# Editing a nanobody against a Lentzea glycosyl hydrolase

The target is glycosyl hydrolase family 20, domain 2, from Lentzea.

Target sequence: MAVRRHDKEPRRRTGQFLLCKGMDIRTIGNAGEAAKLLRRHVHEETGIVLGNSPDGVVMVTHEPAMRGLGEDGYALLVSPNAIMLRAATPAGLLHGVEQLRRLLSPGGRVPAVDLTHLTAPAVAPAWM

Starting nanobody, numbered sequentially along the chain: QVQLVESGGGLVQAGGSLRLSCAASGFPISDSDKRWYRQAPGKEREWVAAIDREGDNTYYADSVKGRFTISRDNAKNTVYLQMNSLKPEDTAVYYCNVKIYLSLLDSDKYWGQGTQVTVSA

Computed backbone of the complex, before any changes:
Amino acid sequence: MAVRRHDKEPRRRTGQFLLCKGMDIRTIGNAGEAAKLLRRHVHEETGIVLGNSPDGVVMVTHEPAMRGLGEDGYALLVSPNAIMLRAATPAGLLHGVEQLRRLLSPGGRVPAVDLTHLTAPAVAPAWM
Amino acid sequence: QVQLVESGGGLVQAGGSLRLSCAASGFPISDSDKRWYRQAPGKEREWVAAIDREGDNTYYADSVKGRFTISRDNAKNTVYLQMNSLKPEDTAVYYCNVKIYLSLLDSDKYWGQGTQVTVSA
Repeated sequence: MAVRRHDKEPRRRTGQFLLCKGMDIRTIGNAGEAAKLLRRHVHEETGIVLGNSPDGVVMVTHEPAMRGLGEDGYALLVSPNAIMLRAATPAGLLHGVEQLRRLLSPGGRVPAVDLTHLTAPAVAPAWM
Repeated sequence: QVQLVESGGGLVQAGGSLRLSCAASGFPISDSDKRWYRQAPGKEREWVAAIDREGDNTYYADSVKGRFTISRDNAKNTVYLQMNSLKPEDTAVYYCNVKIYLSLLDSDKYWGQGTQVTVSA
């Protein structure tokens, strides 16, 4: 069974998510570094500082059971109500955070999308 | 080749005004989100102001709201930051940034080299 390297045609869904002051990131599993990077990206792109809360609607989930995505793969779902980023590895989460940055407008708007990226193993470059 | 060149920085007394310019080449600025950032010595770079690619909406950090105005002139391919009522805490290197959208999934960001603004007490 052939594993696709990358799905480059995400489905645009109806609507958008609006990041607002006072919103929080929720992390599950080994997602702390990805959440830190996401918070930095959102601040740099919009001026908004996201907090941390178990009730946050911006969800970053390290989910080892999703091994089928590959080492650098991720699943990103943006709806009007929530952002959900899931990956089997911390590296996959970092790739997903980078993708989310590319979608982010100055007003905090993110288009609704349902995106699954399957990747061959490649170690992400060290940043900084 | 995309290029951004800032100008208009300098030394000014508190309460004064400066107008920064960011001249863009290699792409029409109407196709980009445009932002100003600043970085003071020993501090992280901070977002200051933005204008979306359509030009319909502007956004400001709370620390500059009411004093700074971002604008653009598509015919001159230039982004501006009008800075009024300047304070010593506005002292920083100011950077122009654009974000150009290549597709739904992809965008590129470009930075100028920065222009120094120094506000004396």

All structures and effects on binding described here are computational predictions, not measurements.

1. Binder Y59, in CDR2, rests against target P106 and G107. What does Y59H do? The edit is predicted to be tolerated, with binding about unchanged, so the starting sequence remains the working design. Histidine keeps those contacts, which suggests that a smaller ring can cover this loop, although binder L104 loses touch with target P10.

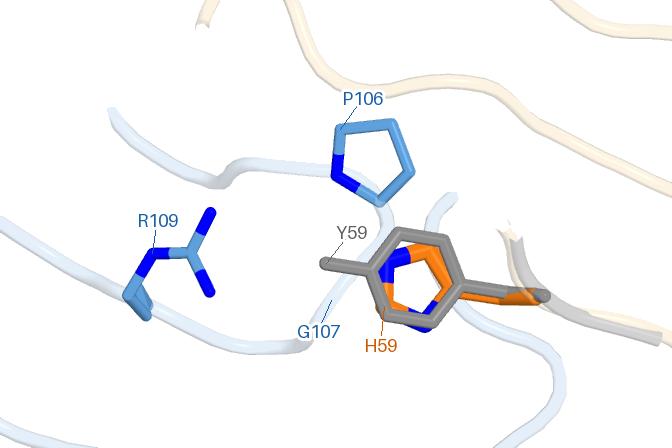
Y59H beside target P106, G107 and R109, with the old side chain gray, the new one orange and target residues blue. The close-ups each come from a single predicted structure, whose polar contacts are dashed; only those that persist from model to model count as bonds in the text.

2. What follows from E54Y, at a CDR2 glutamate with no lasting target contact? It is predicted to strengthen binding, and this variant becomes the working design. The tyrosine lies against target R109, while binder D33 and Y101 gain hydrogen bonds to target S105. Aromatic rings pair well with arginine, and this one may steady the neighboring loops.

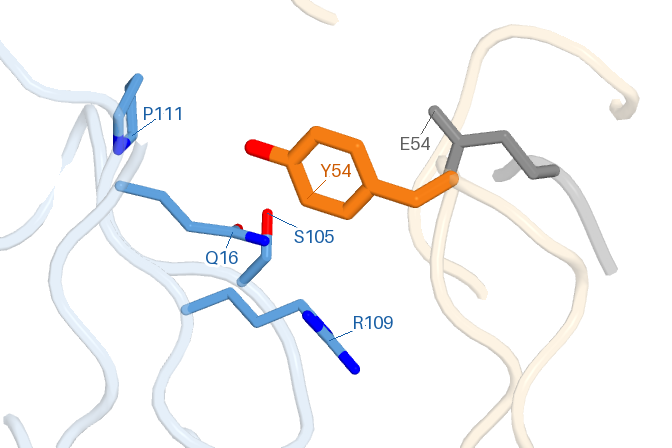
E54Y near target S105, R109 and P111, with the old binder laid onto the new pose.

3. In CDR3, binder K99 forms a salt bridge with target E45 and hydrogen bonds to the backbone of target R101 and L104. How does K99L fare? It is predicted to be severely damaging and is dropped. No reliable complex emerges, probably because leucine offers neither the charge nor the hydrogen-bond donor that these target groups need.

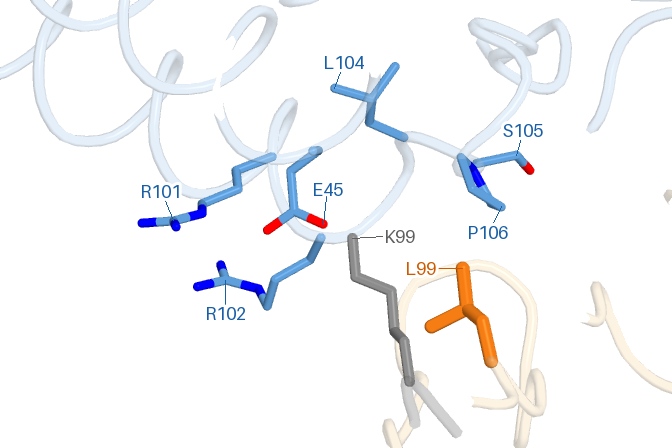
K99L among target E45, R101, R102 and L104.

4. Binder D52 touches target P106 and pairs with the charge of target R109, while binder Y59 covers target P106 and G107 and hydrogen bonds to R109. What comes of D52E+Y59W? The pair is predicted to weaken binding greatly, so the working design stays. The pose is too uncertain to read. Larger side chains may crowd the target loop, but neither edit can be blamed alone.

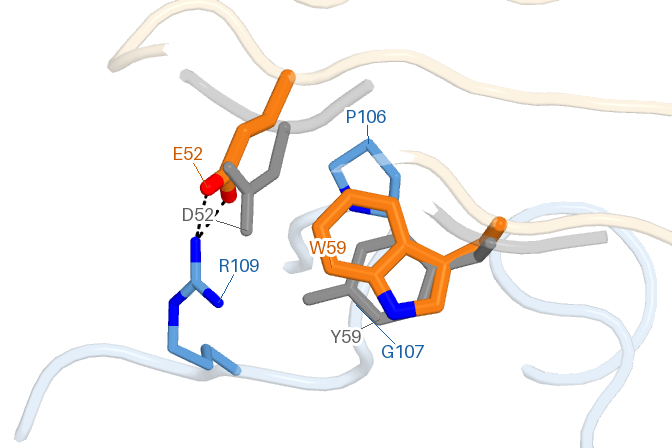
D52E+Y59W beside target P106, G107 and R109.

5. What happens with S107Y, where the binder's CDR3 serine hydrogen bonds to the backbone of target R102? This edit is predicted to be highly damaging and is left behind. The variant cannot be placed with confidence. A plausible reason is that tyrosine holds its hydroxyl too far out to replace serine's, and its ring needs much more room.

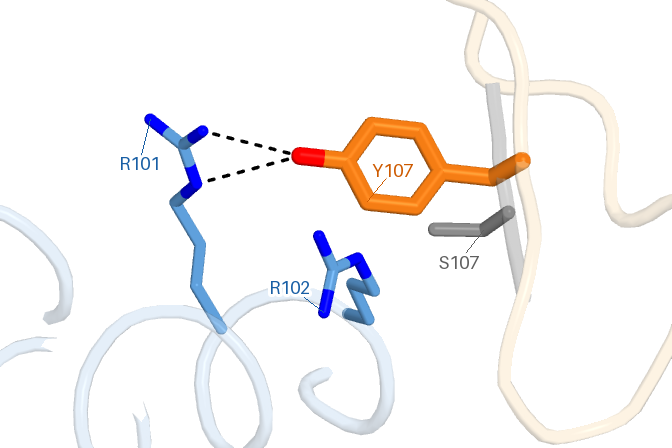
S107Y next to target R101 and R102.

6. Binder N57, in CDR2, only grazes target R109. How does N57D compare? It is predicted to weaken binding and is not kept. The aspartate forms a salt bridge with R109, but binder D33 and Y101 lose their hydrogen bonds to target S105. The new attraction may shift the binder at the expense of other contacts.

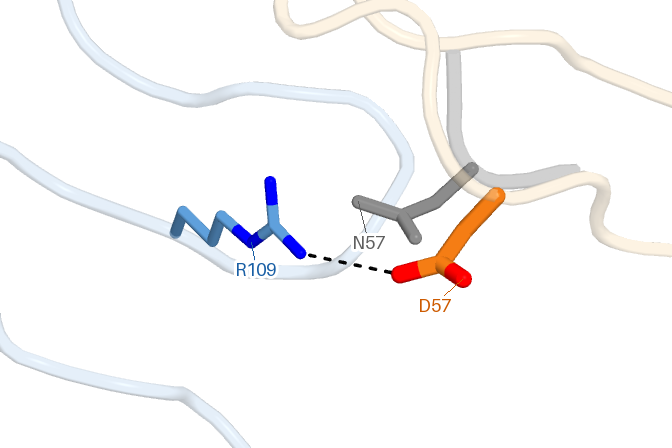
N57D with target R109.

7. Binder I51 brushes target P106. Binder L105, in CDR3, nestles against target P10, Q99 and L115, with backbone hydrogen bonds to target Q99 and R102. What does I51T+L105F do? Together the edits are predicted to weaken binding sharply, and both are discarded. T51 still brushes P106. F105 lies against target P10, V113 and L115, keeping the Q99 bond but losing the R102 bond. The ring may be too bulky, or threonine may unsettle CDR2; the variant cannot separate these possibilities.

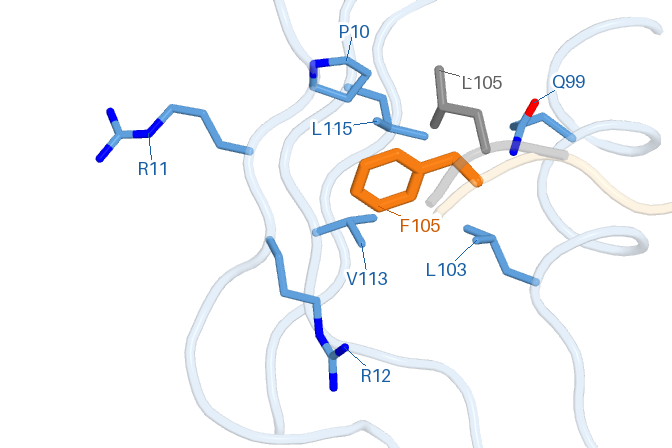
L105F among target P10, Q99, V113 and L115.

8. What about L105I alone, replacing the same leucine that meets target P10, Q99, R102 and L115? The edit is predicted to be advantageous and joins E54Y in the working design. Isoleucine retains only the backbone bond to Q99 and the packing against L115. The contacts do not explain the gain, though a side chain branched near the backbone might stiffen CDR3 usefully.

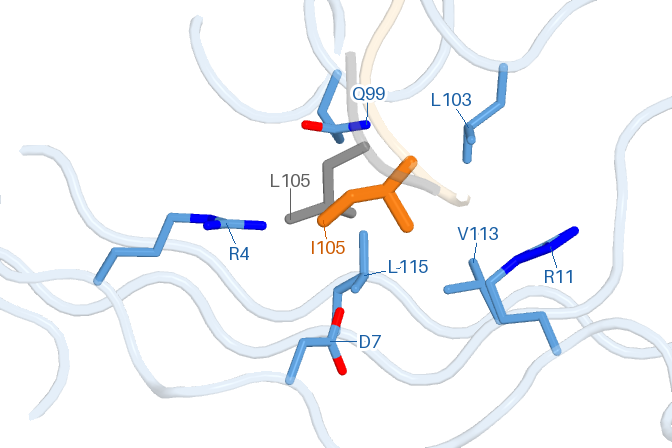
L105I among target Q99, L103, V113 and L115.

9. Binder G55, in CDR2, has no persistent contact with the target. What is the effect of G55D? It is predicted to be damaging, leaving the working design unchanged. A salt bridge to target R109 appears, while hydrogen bonds from binder D33, R53 and Y101 to target S105 disappear. The loop may depend on the backbone freedom of glycine.

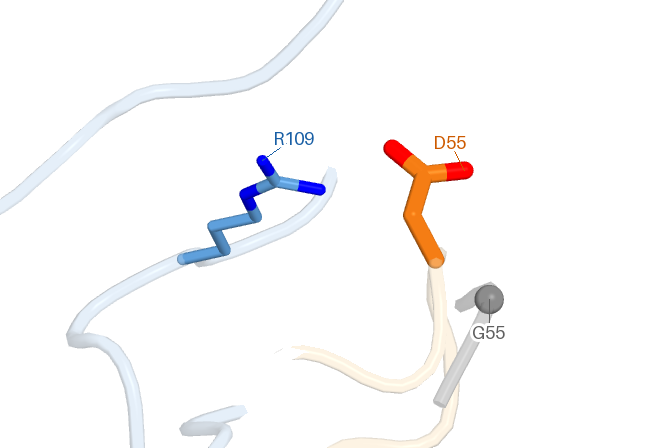
G55D with target R109.

10. In CDR3, binder L104 leans on target P10 and R12, and binder K109 forms a salt bridge with target E45 while sitting near the like-charged target R101. How does L104E+K109D turn out? The combination is predicted to strengthen binding, and both edits enter the working design. Binder E104 lies against R12, and binder D109 now pairs with R101, though close to the negative E45. Acidic residues may suit this arginine-rich surface, but neither edit can take the credit alone.

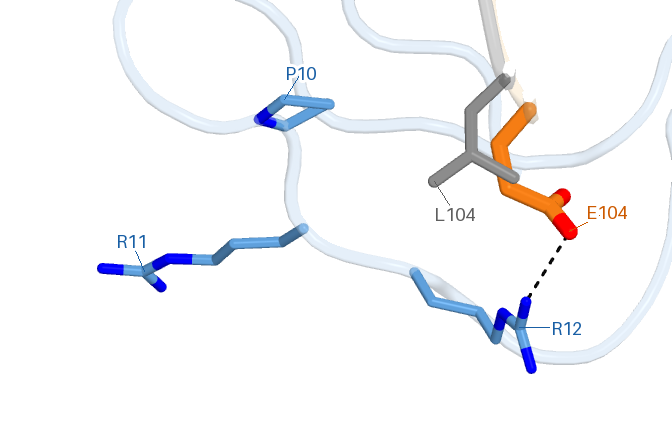
L104E near target P10, R11 and R12.

11. With binder Y54 lying against target R109, what does Y54G do? Removing the ring is predicted to weaken binding, so tyrosine stays. Glycine makes no regular contact, and binder D33 lets go of target S105. Binder Y59 gains a hydrogen bond to R109 and binder I105 reaches target L103, but these apparently cannot replace the aromatic packing.

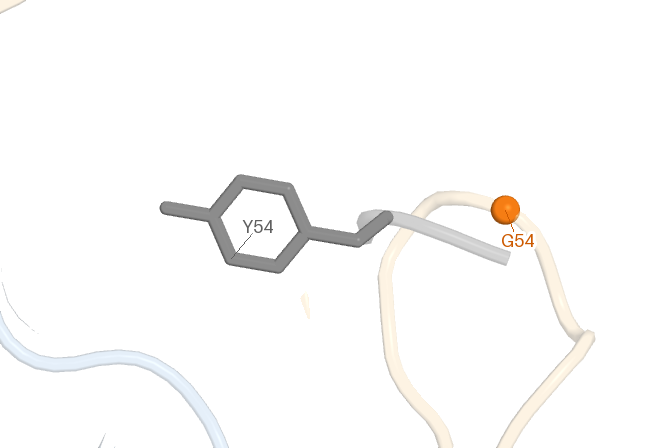
Y54G, with the old binder laid onto the new pose and no target residue near enough to draw.

12. Binder G55 lacks a steady partner, and binder N57 just reaches target R109. What results from G55D+N57S? This variant is predicted to be damaging and is set aside. D55 forms a salt bridge with R109, which S57 only skims. Binder D52 and Y59 gain hydrogen bonds to target S105 and R109 respectively, while binder D33 and Y101 lose theirs to S105. Losing glycine may again be the cost, since G55D alone is also unfavorable.

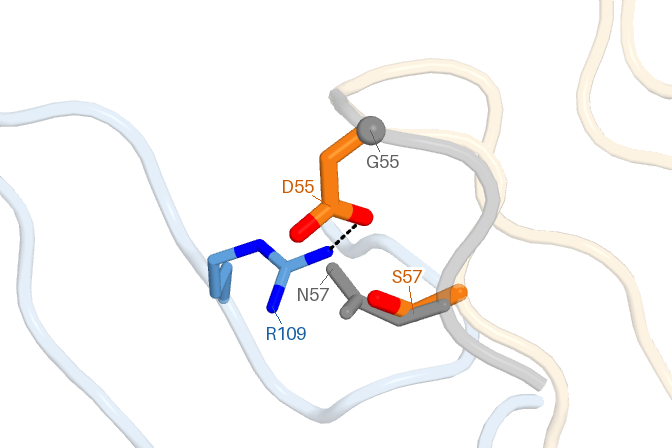
G55D+N57S with target R109.

13. How does the design respond to D52S, given that this binder aspartate touches target P106 and forms a salt bridge with target R109? The edit is predicted to be roughly neutral, and the working design keeps D52. Serine holds the P106 contact without the salt bridge, and binder Y54 gains contact with target S105. Small size may matter more here than charge.

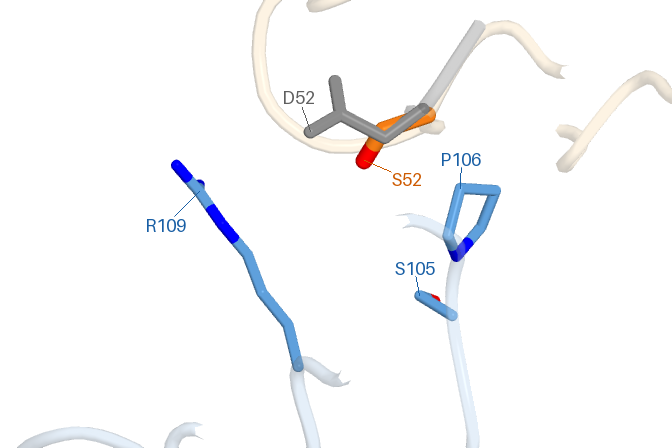
D52S beside target S105, P106 and R109.

14. Y54S puts a small polar residue in place of the binder tyrosine that rests on target R109. What follows? Serine is predicted to weaken binding and is not adopted. It finds no stable partner, and binder D33 and Y101 lose their bonds to target S105. Binder Y37 and I105 gain packing against target E44 and L103 respectively. A hydroxyl alone seems no substitute for the ring.

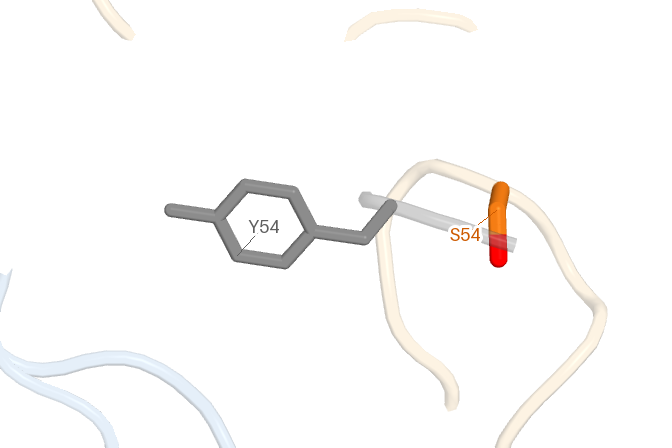
Y54S, with the old binder overlaid on the new pose and no target residue within drawing range.

15. Neither binder K34, in CDR1, nor binder G55 consistently touches the target. What does K34M+G55D bring? The pair is predicted to be damaging and is not carried forward. Neither new residue engages the target, although binder Y59, Y101 and I105 gain contacts with target R109, L104 and L103 respectively. These contacts leave the result unexplained. A need for glycine at 55 would fit, but K34M may contribute.

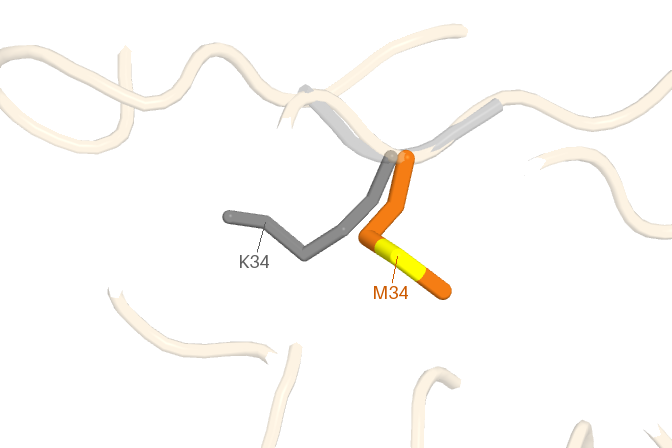
K34M, with no target residue close enough to show.

16. Binder A50, in CDR2, sits against target P106, and binder E104 against target R12. What is the effect of A50E+E104K? The edits are predicted to weaken binding drastically, and the working design stands. No dependable pose is found. Glutamate may crowd the proline, and lysine may repel the arginine, but their shares are unknown.

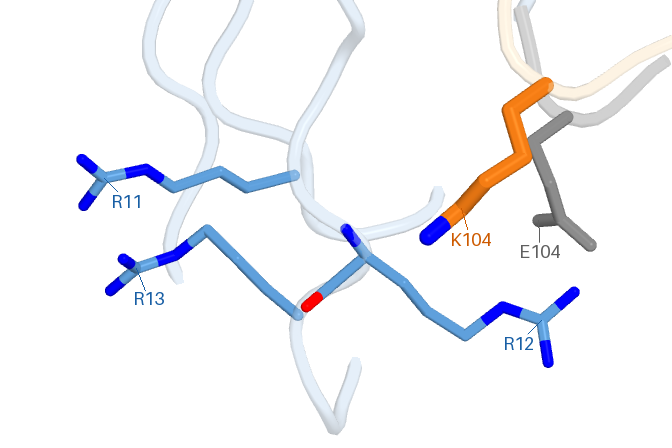
E104K near target R11, R12 and R13, with the variant laid onto the earlier design's pose.

The best design overall carries E54Y+L104E+L105I+K109D. It is predicted to bind far better than the starting nanobody, with moderate confidence in its modelled interface.

Final sequence: QVQLVESGGGLVQAGGSLRLSCAASGFPISDSDKRWYRQAPGKEREWVAAIDRYGDNTYYADSVKGRFTISRDNAKNTVYLQMNSLKPEDTAVYYCNVKIYLSEIDSDDYWGQGTQVTVSA

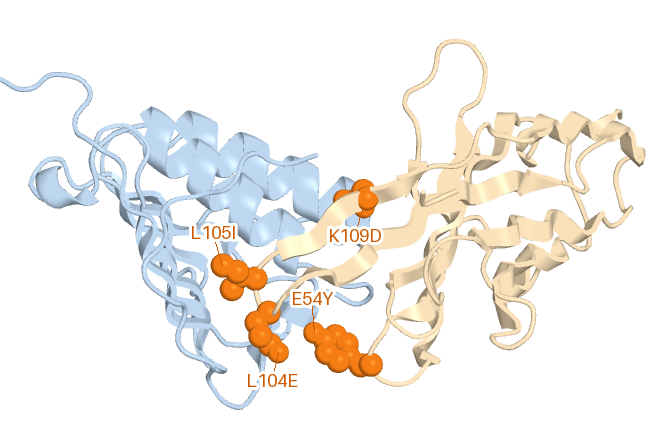
The whole final complex, with the target pale blue, the binder pale orange and side chains that differ from the start as orange spheres.

The predictions favor a binder that meets target E45 with positive side chains, R35 and K99, and hydrogen bonds to the target backbone through Y37, K99 and a small S107. Target P106 is surrounded by binder D33, A50, D52 and Y59, where serine at 52 or histidine at 59 is tolerated. An aromatic residue at binder position 54 is favored against target R109, accompanied by bonds from binder D33 and Y101 to target S105. In CDR3, the predictions prefer isoleucine at 105 against target L115 and, taken together, acidic residues at 104 and 109 facing target R12 and R101.

They disfavor leucine at binder position 99, tyrosine at 107, loss of the ring at 54, and aspartate at 55 or 57, even when it adds a salt bridge. The combinations D52E+Y59W, I51T+L105F and A50E+E104K, each of which enlarges a side chain already touching the target, are also predicted to be very costly.